Mutations in a minibinder directed at a Psychromonas C40 family peptidase

The binder covered a largely helical surface of a C40 family peptidase from Psychromonas, where exposed aliphatic side chains lay among charged and polar ones. All complex structures were predicted and all effects on binding were computed from them, so nothing here was measured.

Target sequence: MTSVIKNYFRHVSLLAVVLLLAACSSAPKQAEIKTVTNAGNKILTKSESKEAKGHHSDSAKSSDQEMSPEDLLYVLLRSEYTHWVGSPYKYGGNTLSGIDCSSLVQQVFENSFNIDLPRTTEYQVKKGISIKKSELEVGDLVFFKTGRRTRHVGIYMGDDEFFHVSTSQGTKISSLSNVYWKKHYWQSRRIID

Starting binder sequence: EPEPVEELLEELAAALEEVEEEGGENEAERAARVFTRFAKRFPPEVRREIFELKIIYIRLLLQ

Predicted complex (target, then binder):
Amino acid sequence: MTSVIKNYFRHVSLLAVVLLLAACSSAPKQAEIKTVTNAGNKILTKSESKEAKGHHSDSAKSSDQEMSPEDLLYVLLRSEYTHWVGSPYKYGGNTLSGIDCSSLVQQVFENSFNIDLPRTTEYQVKKGISIKKSELEVGDLVFFKTGRRTRHVGIYMGDDEFFHVSTSQGTKISSLSNVYWKKHYWQSRRIID
Amino acid sequence: EPEPVEELLEELAAALEEVEEEGGENEAERAARVFTRFAKRFPPEVRREIFELKIIYIRLLLQ
């Protein structure tokens, strides 16, 4: 694809973004939505102007011009990981002072993706579509049987890694190739299409 | 008790400017965290628009 076509998509995409932000509102709350839309467009215009004038290696970004969906998902999940990392495990917990595995998944999906998941592993394992371990993609849920009645959940981060709350180590990234997690692996689910 | 949307937007914009001024390779991650920090402070009726703004903003940083 020639650079002329790529430049066209940049301009069209940006205009489409601005127009879409302005087009979608419900009648009873239009004043607040208009205020958010106007301020949002100002924020985006400032960011866009800086990107256009930046001395980033545009050639590096040009060679990788289509951002993969996994790149966006990874950044959003990484942002949540940085927030939660090191928080201790607490059964029934939902704060930085103590959180359990399914609450972490629930909050991460709400914050990152605006998706409401059930509170418990029991119900989370029923959501989305079943995914083979060999077909895991960033954002898929991975489930484990860690005891007779104990279930565990985490979020796949790519490269055989998952983001979860370890009962012994707190919130961290662990490997699916680790002997313990490999042995206790149960199934995986895709929530995000 | 609801915070005025205009003031929340000014605080959000200022926080994003701080992320931009710091820069660095994790700028997009830090911007996403700023949006998450503000999200529930906004009234429910505008949270979809704030989320959409986050996604577009992060895409711009990643391109």

The binder had 63 residues and three helices. Each candidate was made from the best design so far, called the template, and replaced it only if predicted to bind better.

1. K54L changed a helix 3 lysine that hydrogen-bonded to the backbone of target Asn111. Swapping in leucine was predicted to leave a much weaker binder, and no reliable pose emerged. A leucine side chain cannot donate a hydrogen bond, so an anchor may have been lost.

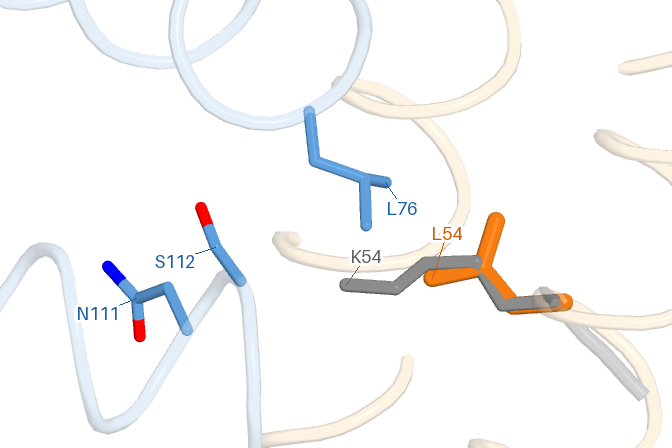
K54L near target Leu76, Asn111 and Ser112, with the old side chain gray, the new one orange and target residues blue. The close-ups each come from a single predicted structure, whose polar contacts are dashed; some don't hold up in repeat predictions, and the text doesn't count them.

2. A32E and Q63E changed a helix 2 alanine that grazed target Leu76 and Ser79, and the terminal glutamine, which had no stable contact. Together they greatly weakened predicted binding, and the binder could not be placed with confidence. A carboxylate may have fitted poorly beside target Leu76, but neither mutation was tested alone.

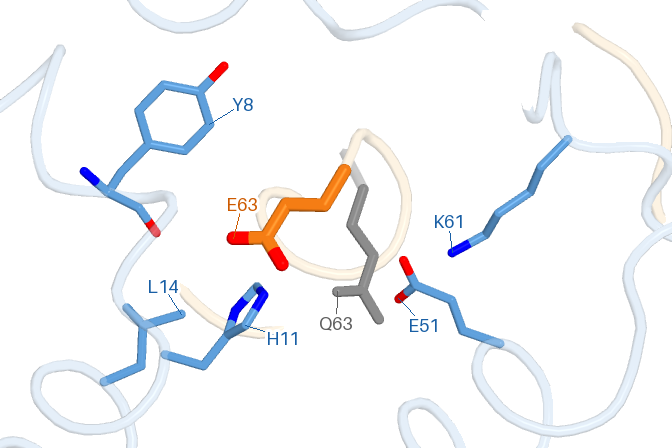
Q63E with target Tyr8, His11, Leu14, Glu51 and Lys61.

3. A13G and R48E altered a helix 1 alanine resting on target Ile43 and a helix 3 arginine without a steady partner. Predicted affinity increased, and this candidate became the template. Gly13 only brushed Ile43 and the new glutamate had no lasting contact, so local contacts did not explain the gain. Elsewhere, binder Glu27 formed a salt bridge with target Lys50, and binder Arg33 hydrogen-bonded to target His83.

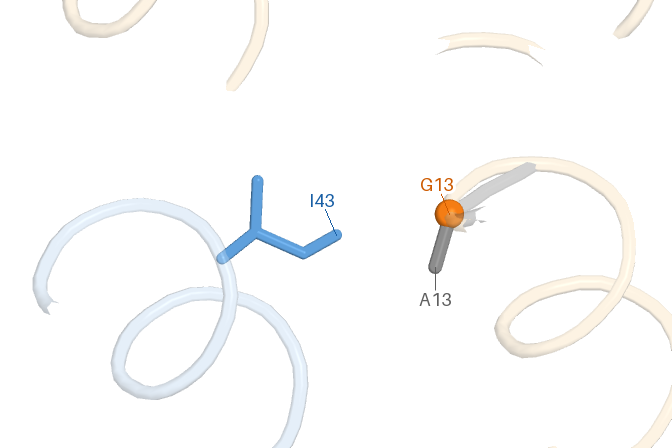
A13G beside target Ile43.

4. K40N and Q63K replaced a helix 2 lysine paired with target Glu110 and the terminal glutamine, which now skimmed target Glu51 and Asp64. The combination was judged likely to be highly detrimental to binding. Asn40 found no partner, Lys63 merely grazed Glu51, and binder Glu29 lost its backbone hydrogen bond to target Ser79. Loss of the salt bridge was a plausible but unisolated cause.

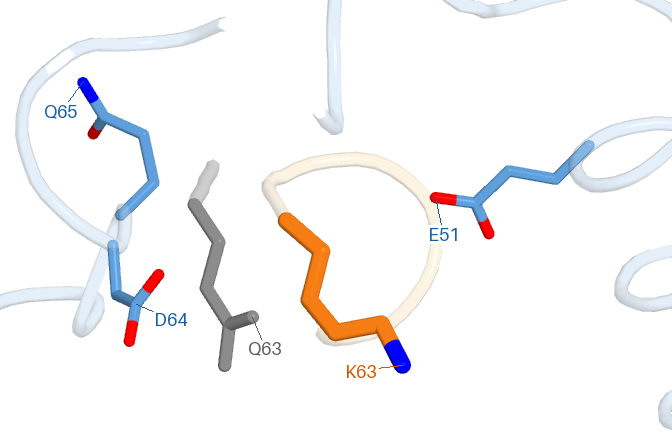
Q63K with target Glu51, Asp64 and Gln65.

5. I50E put an acid in helix 3 where isoleucine had lain against target Val36. The swap gave a far weaker binder in the prediction. Glu50 made no steady contact, the pose shifted, and the binder lost contacts with target Glu32, Ser79 and His83. This hydrophobic patch probably could not accommodate a charge.

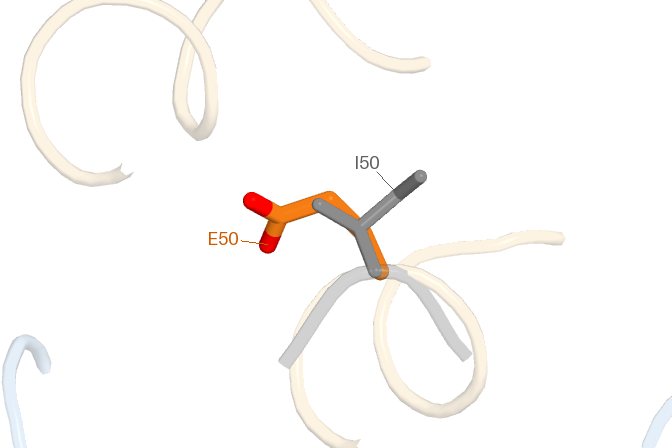
I50E, with no target residue near enough to be drawn.

6. L61R changed a helix 3 leucine with no consistent target contact. It left predicted binding about as it was, and the template was kept. Arg61 hydrogen-bonded to target Ser47 and paired with target Glu51, while binder Glu20 and Glu27 lost hold of target Lys50. These gains and losses may have cancelled.

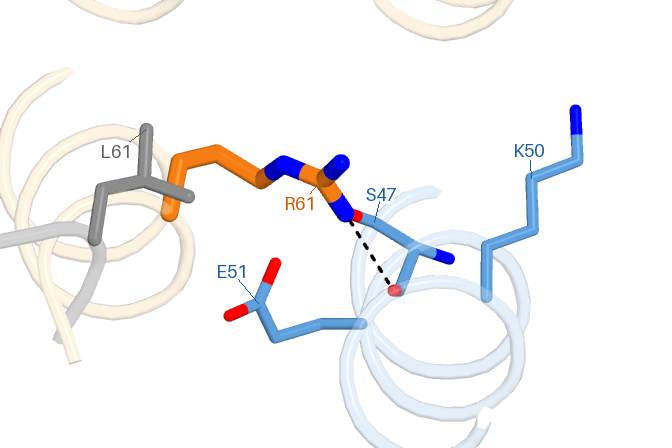
L61R with target Ser47, Lys50 and Glu51.

7. E45I and L61Y replaced a loop glutamate, which touched target Lys29 and sat near the like-charged target Glu32, and the free Leu61. Computed affinity decreased. Ile45 still met Lys29, Tyr61 only skimmed target Ser47, Lys50 and Glu51, and binder Arg59 left target Met67. Neither removing the apparent repulsion nor a new salt bridge from binder Arg33 to target Glu80 was enough, and the cause remained unclear.

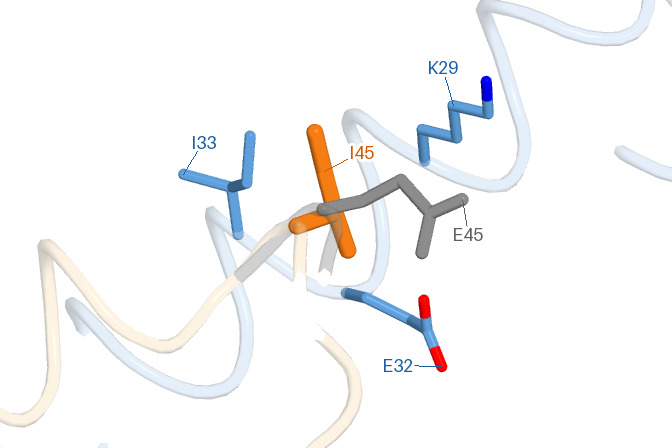
E45I with target Lys29, Glu32 and Ile33.

8. E17G removed a helix 1 side chain that lay against target Lys46 and formed a salt bridge with it. The mutation was expected to be detrimental relative to the template. Gly17 hardly reached Lys46, although binder Arg33 again paired with target Glu80. The lost ion pair was the likely cost, perhaps compounded by a second glycine loosening the helix.

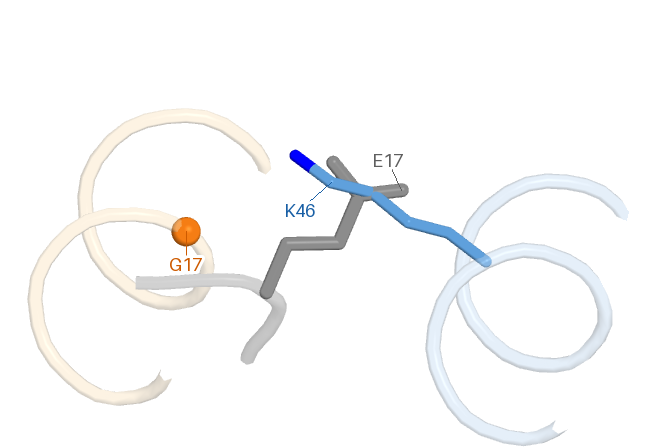
E17G beside target Lys46.

9. E6W and E20Q changed helix 1 glutamates that rested on target Thr35 and Lys50, respectively. Swapping in both left a roughly equal binder by prediction, and the template stayed. Neither new residue held a contact, the pose shifted, and binder Val5 and Leu9 lost packing on target Glu32, Thr35 and Ala39. These helix 1 contacts thus appeared to allow some rearrangement.

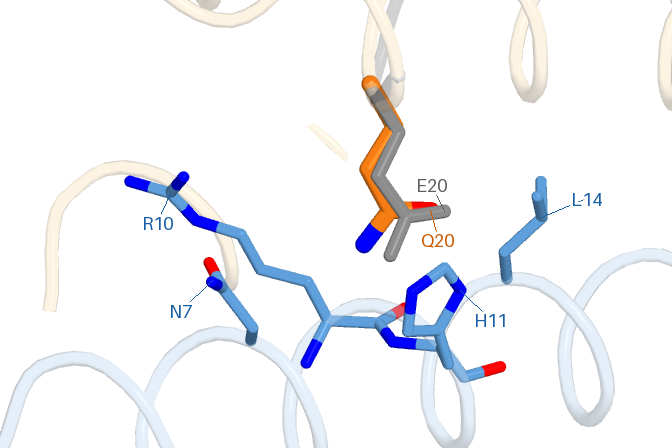
E20Q with target Asn7, Arg10, His11 and Leu14.

10. R33Q and I55S altered a helix 2 arginine that engaged target Ser79 and His83, and a helix 3 isoleucine lightly touching target Leu72 and Leu76. The pair sharply weakened modelled binding. Gln33 kept Ser79 but not His83, and Ser55 only grazed Leu72. Binder Glu29 lost its bonds to target Arg78 and Ser79, while binder Phe51 left target Phe113. Either the disrupted polar network or the smaller side chain beside the leucines could have been responsible.

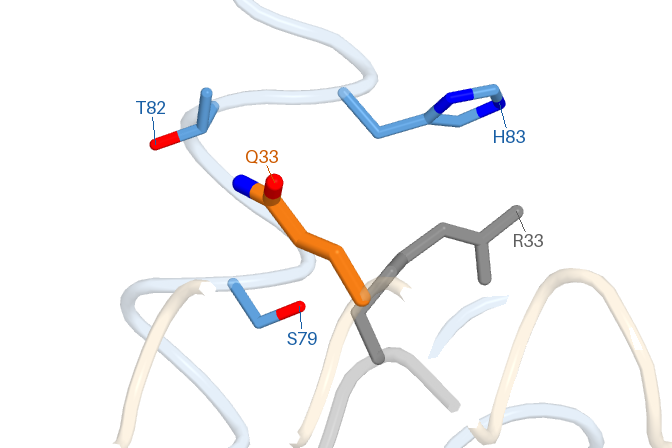
R33Q with target Ser79, Thr82 and His83.

11. K40Y and L62F introduced aromatics in place of the lysine paired with target Glu110 and a helix 3 leucine nestled against target Met67 and Val75. Predicted affinity fell steeply. Tyr40 hydrogen-bonded to target Glu80 and Asn111 and packed on target His83 and Trp84, while Phe62 kept the leucine's partners. However, the pose shifted and binder Glu17 lost target Lys46, suggesting that the new contacts came at the expense of overall fit.

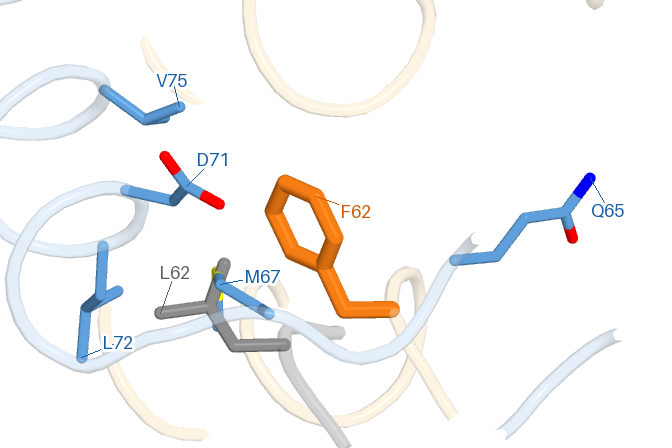
L62F with target Met67, Asp71, Leu72 and Val75.

12. L16R replaced a helix 1 leucine lying on target Ile43. It was predicted to be strongly detrimental. The binder took a different pose, with Arg16 hydrogen-bonded to target Ser26. A charged group was probably incompatible with the nonpolar contact at Ile43.

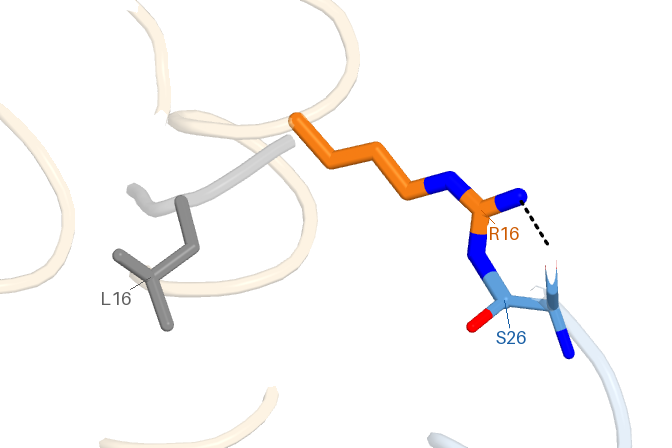
L16R beside target Ser26.

13. K54Q returned to the lysine bonded to the backbone of target Asn111. Swapping in glutamine was expected to leave a far weaker binder, and no dependable pose was found. Since both leucine and a neutral hydrogen-bond donor fared badly, the site seemed to need lysine's charge, its reach, or both.

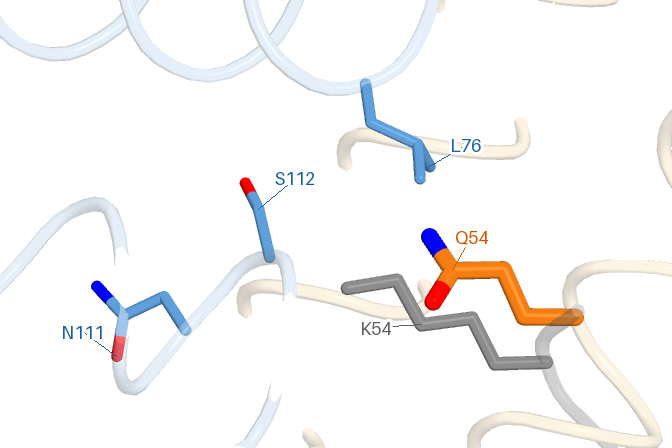
K54Q with target Leu76, Asn111 and Ser112.

14. L60R changed a helix 3 leucine that contacted target Leu44 and Ser47. It strengthened predicted binding and was carried into the template. Arg60 still packed on Leu44 and added a salt bridge to target Glu48, while binder Arg33 paired with target Glu80. Arginine probably suited this boundary because its aliphatic stem covered the leucine while its tip reached the acid.

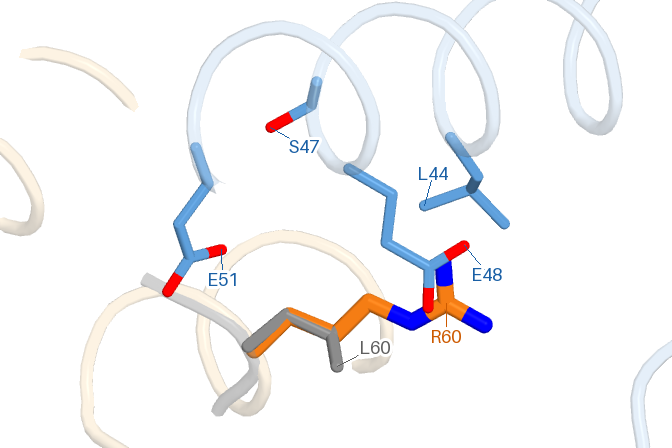
L60R with target Leu44, Ser47, Glu48 and Glu51.

15. E52A shortened a helix 3 glutamate that had no regular target partner. Computed affinity was maintained, and the template was unchanged. Ala52 also lacked a steady contact, consistent with a position contributing little to the interface.

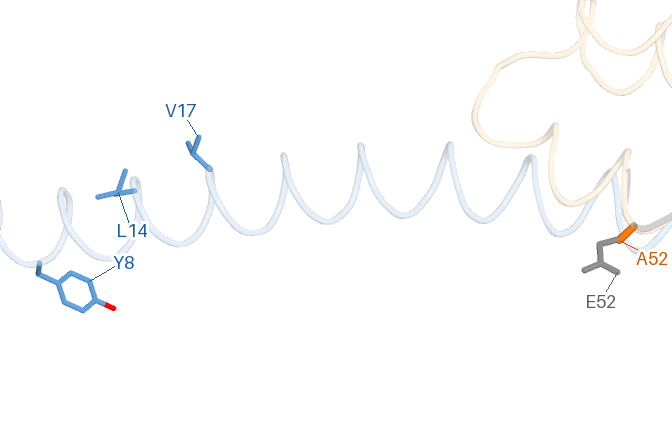
E52A with target Tyr8, Leu14 and Val17.

16. G13A restored the original alanine where glycine had brushed target Ile43. The reversion was likely neutral for predicted binding, so glycine was retained. Ala13 packed on Ile43 again, while binder Tyr57 lost contact with target Ser47. This suggested that the gain in candidate 3 owed more to R48E, although the template had since acquired L60R.

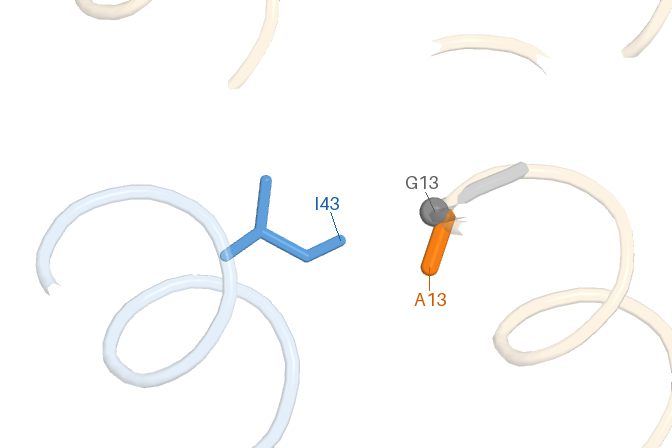
G13A beside target Ile43.

17. I55Y enlarged the helix 3 residue that lightly touched target Leu72 and Leu76. The swap gave a stronger predicted binder and was adopted. Tyr55 packed against both leucines and hydrogen-bonded to the backbone of target Ser112. Binder Phe51 also gained contacts with target Asn111 and Ser112, and binder Lys54 with Leu76. The ring probably filled a loosely packed space, with its hydroxyl supplying a polar anchor.

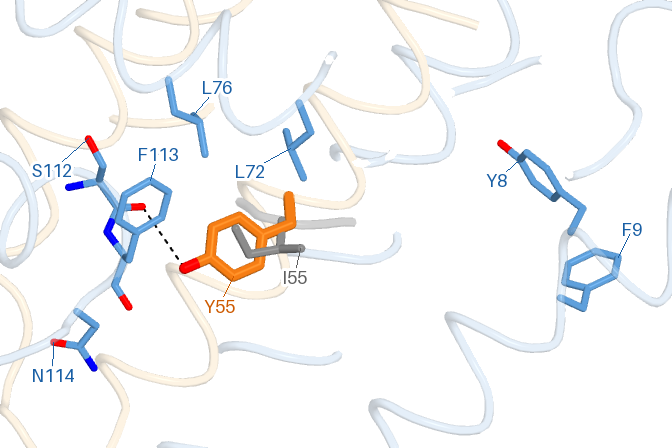
I55Y with target Leu72, Leu76, Ser112, Phe113 and Asn114.

Candidate 17, carrying A13G, R48E, I55Y and L60R, was the best design overall. It was predicted to bind far better than the starting binder, through a confidently modelled interface in which binder Glu48 now hydrogen-bonded to target Asn114.

Final binder sequence: EPEPVEELLEELGAALEEVEEEGGENEAERAARVFTRFAKRFPPEVREEIFELKYIYIRRLLQ

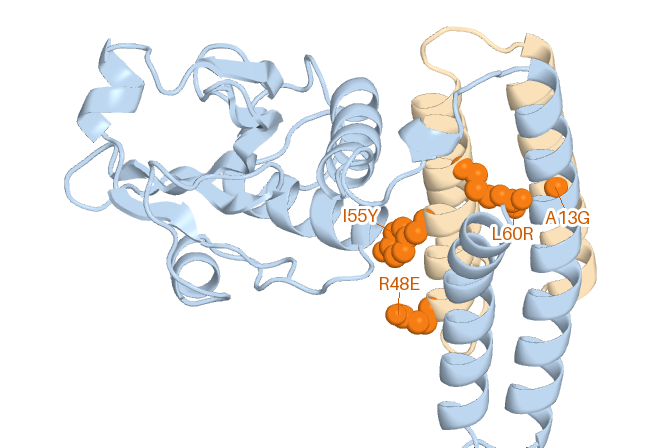
The final complex, with the target pale blue, the binder pale orange and side chains that differ from the start shown as orange spheres.

Taken together, the predictions favored an interface centered on binder helix 3. They favored lysine at position 54 for the backbone of target Asn111 and Ser112, tyrosine at 55 for target Leu72, Leu76 and Ser112, and arginine at 60 spanning target Leu44 and Glu48. Binder Phe51, Leu53, Ile56, Tyr57, Ile58 and Leu62 supplied the surrounding hydrophobic packing, though none was varied alone. On helix 1, an acid at 17 was preferred opposite target Lys46. Keeping binder Glu29, Arg33 and Lys40 on helix 2 was also favored, on less direct evidence. The predictions argued against charges at the nonpolar binder positions 16 and 50, against replacing Lys54, and against added contacts that displaced established ones, whereas positions 13, 52 and 61 tolerated some change.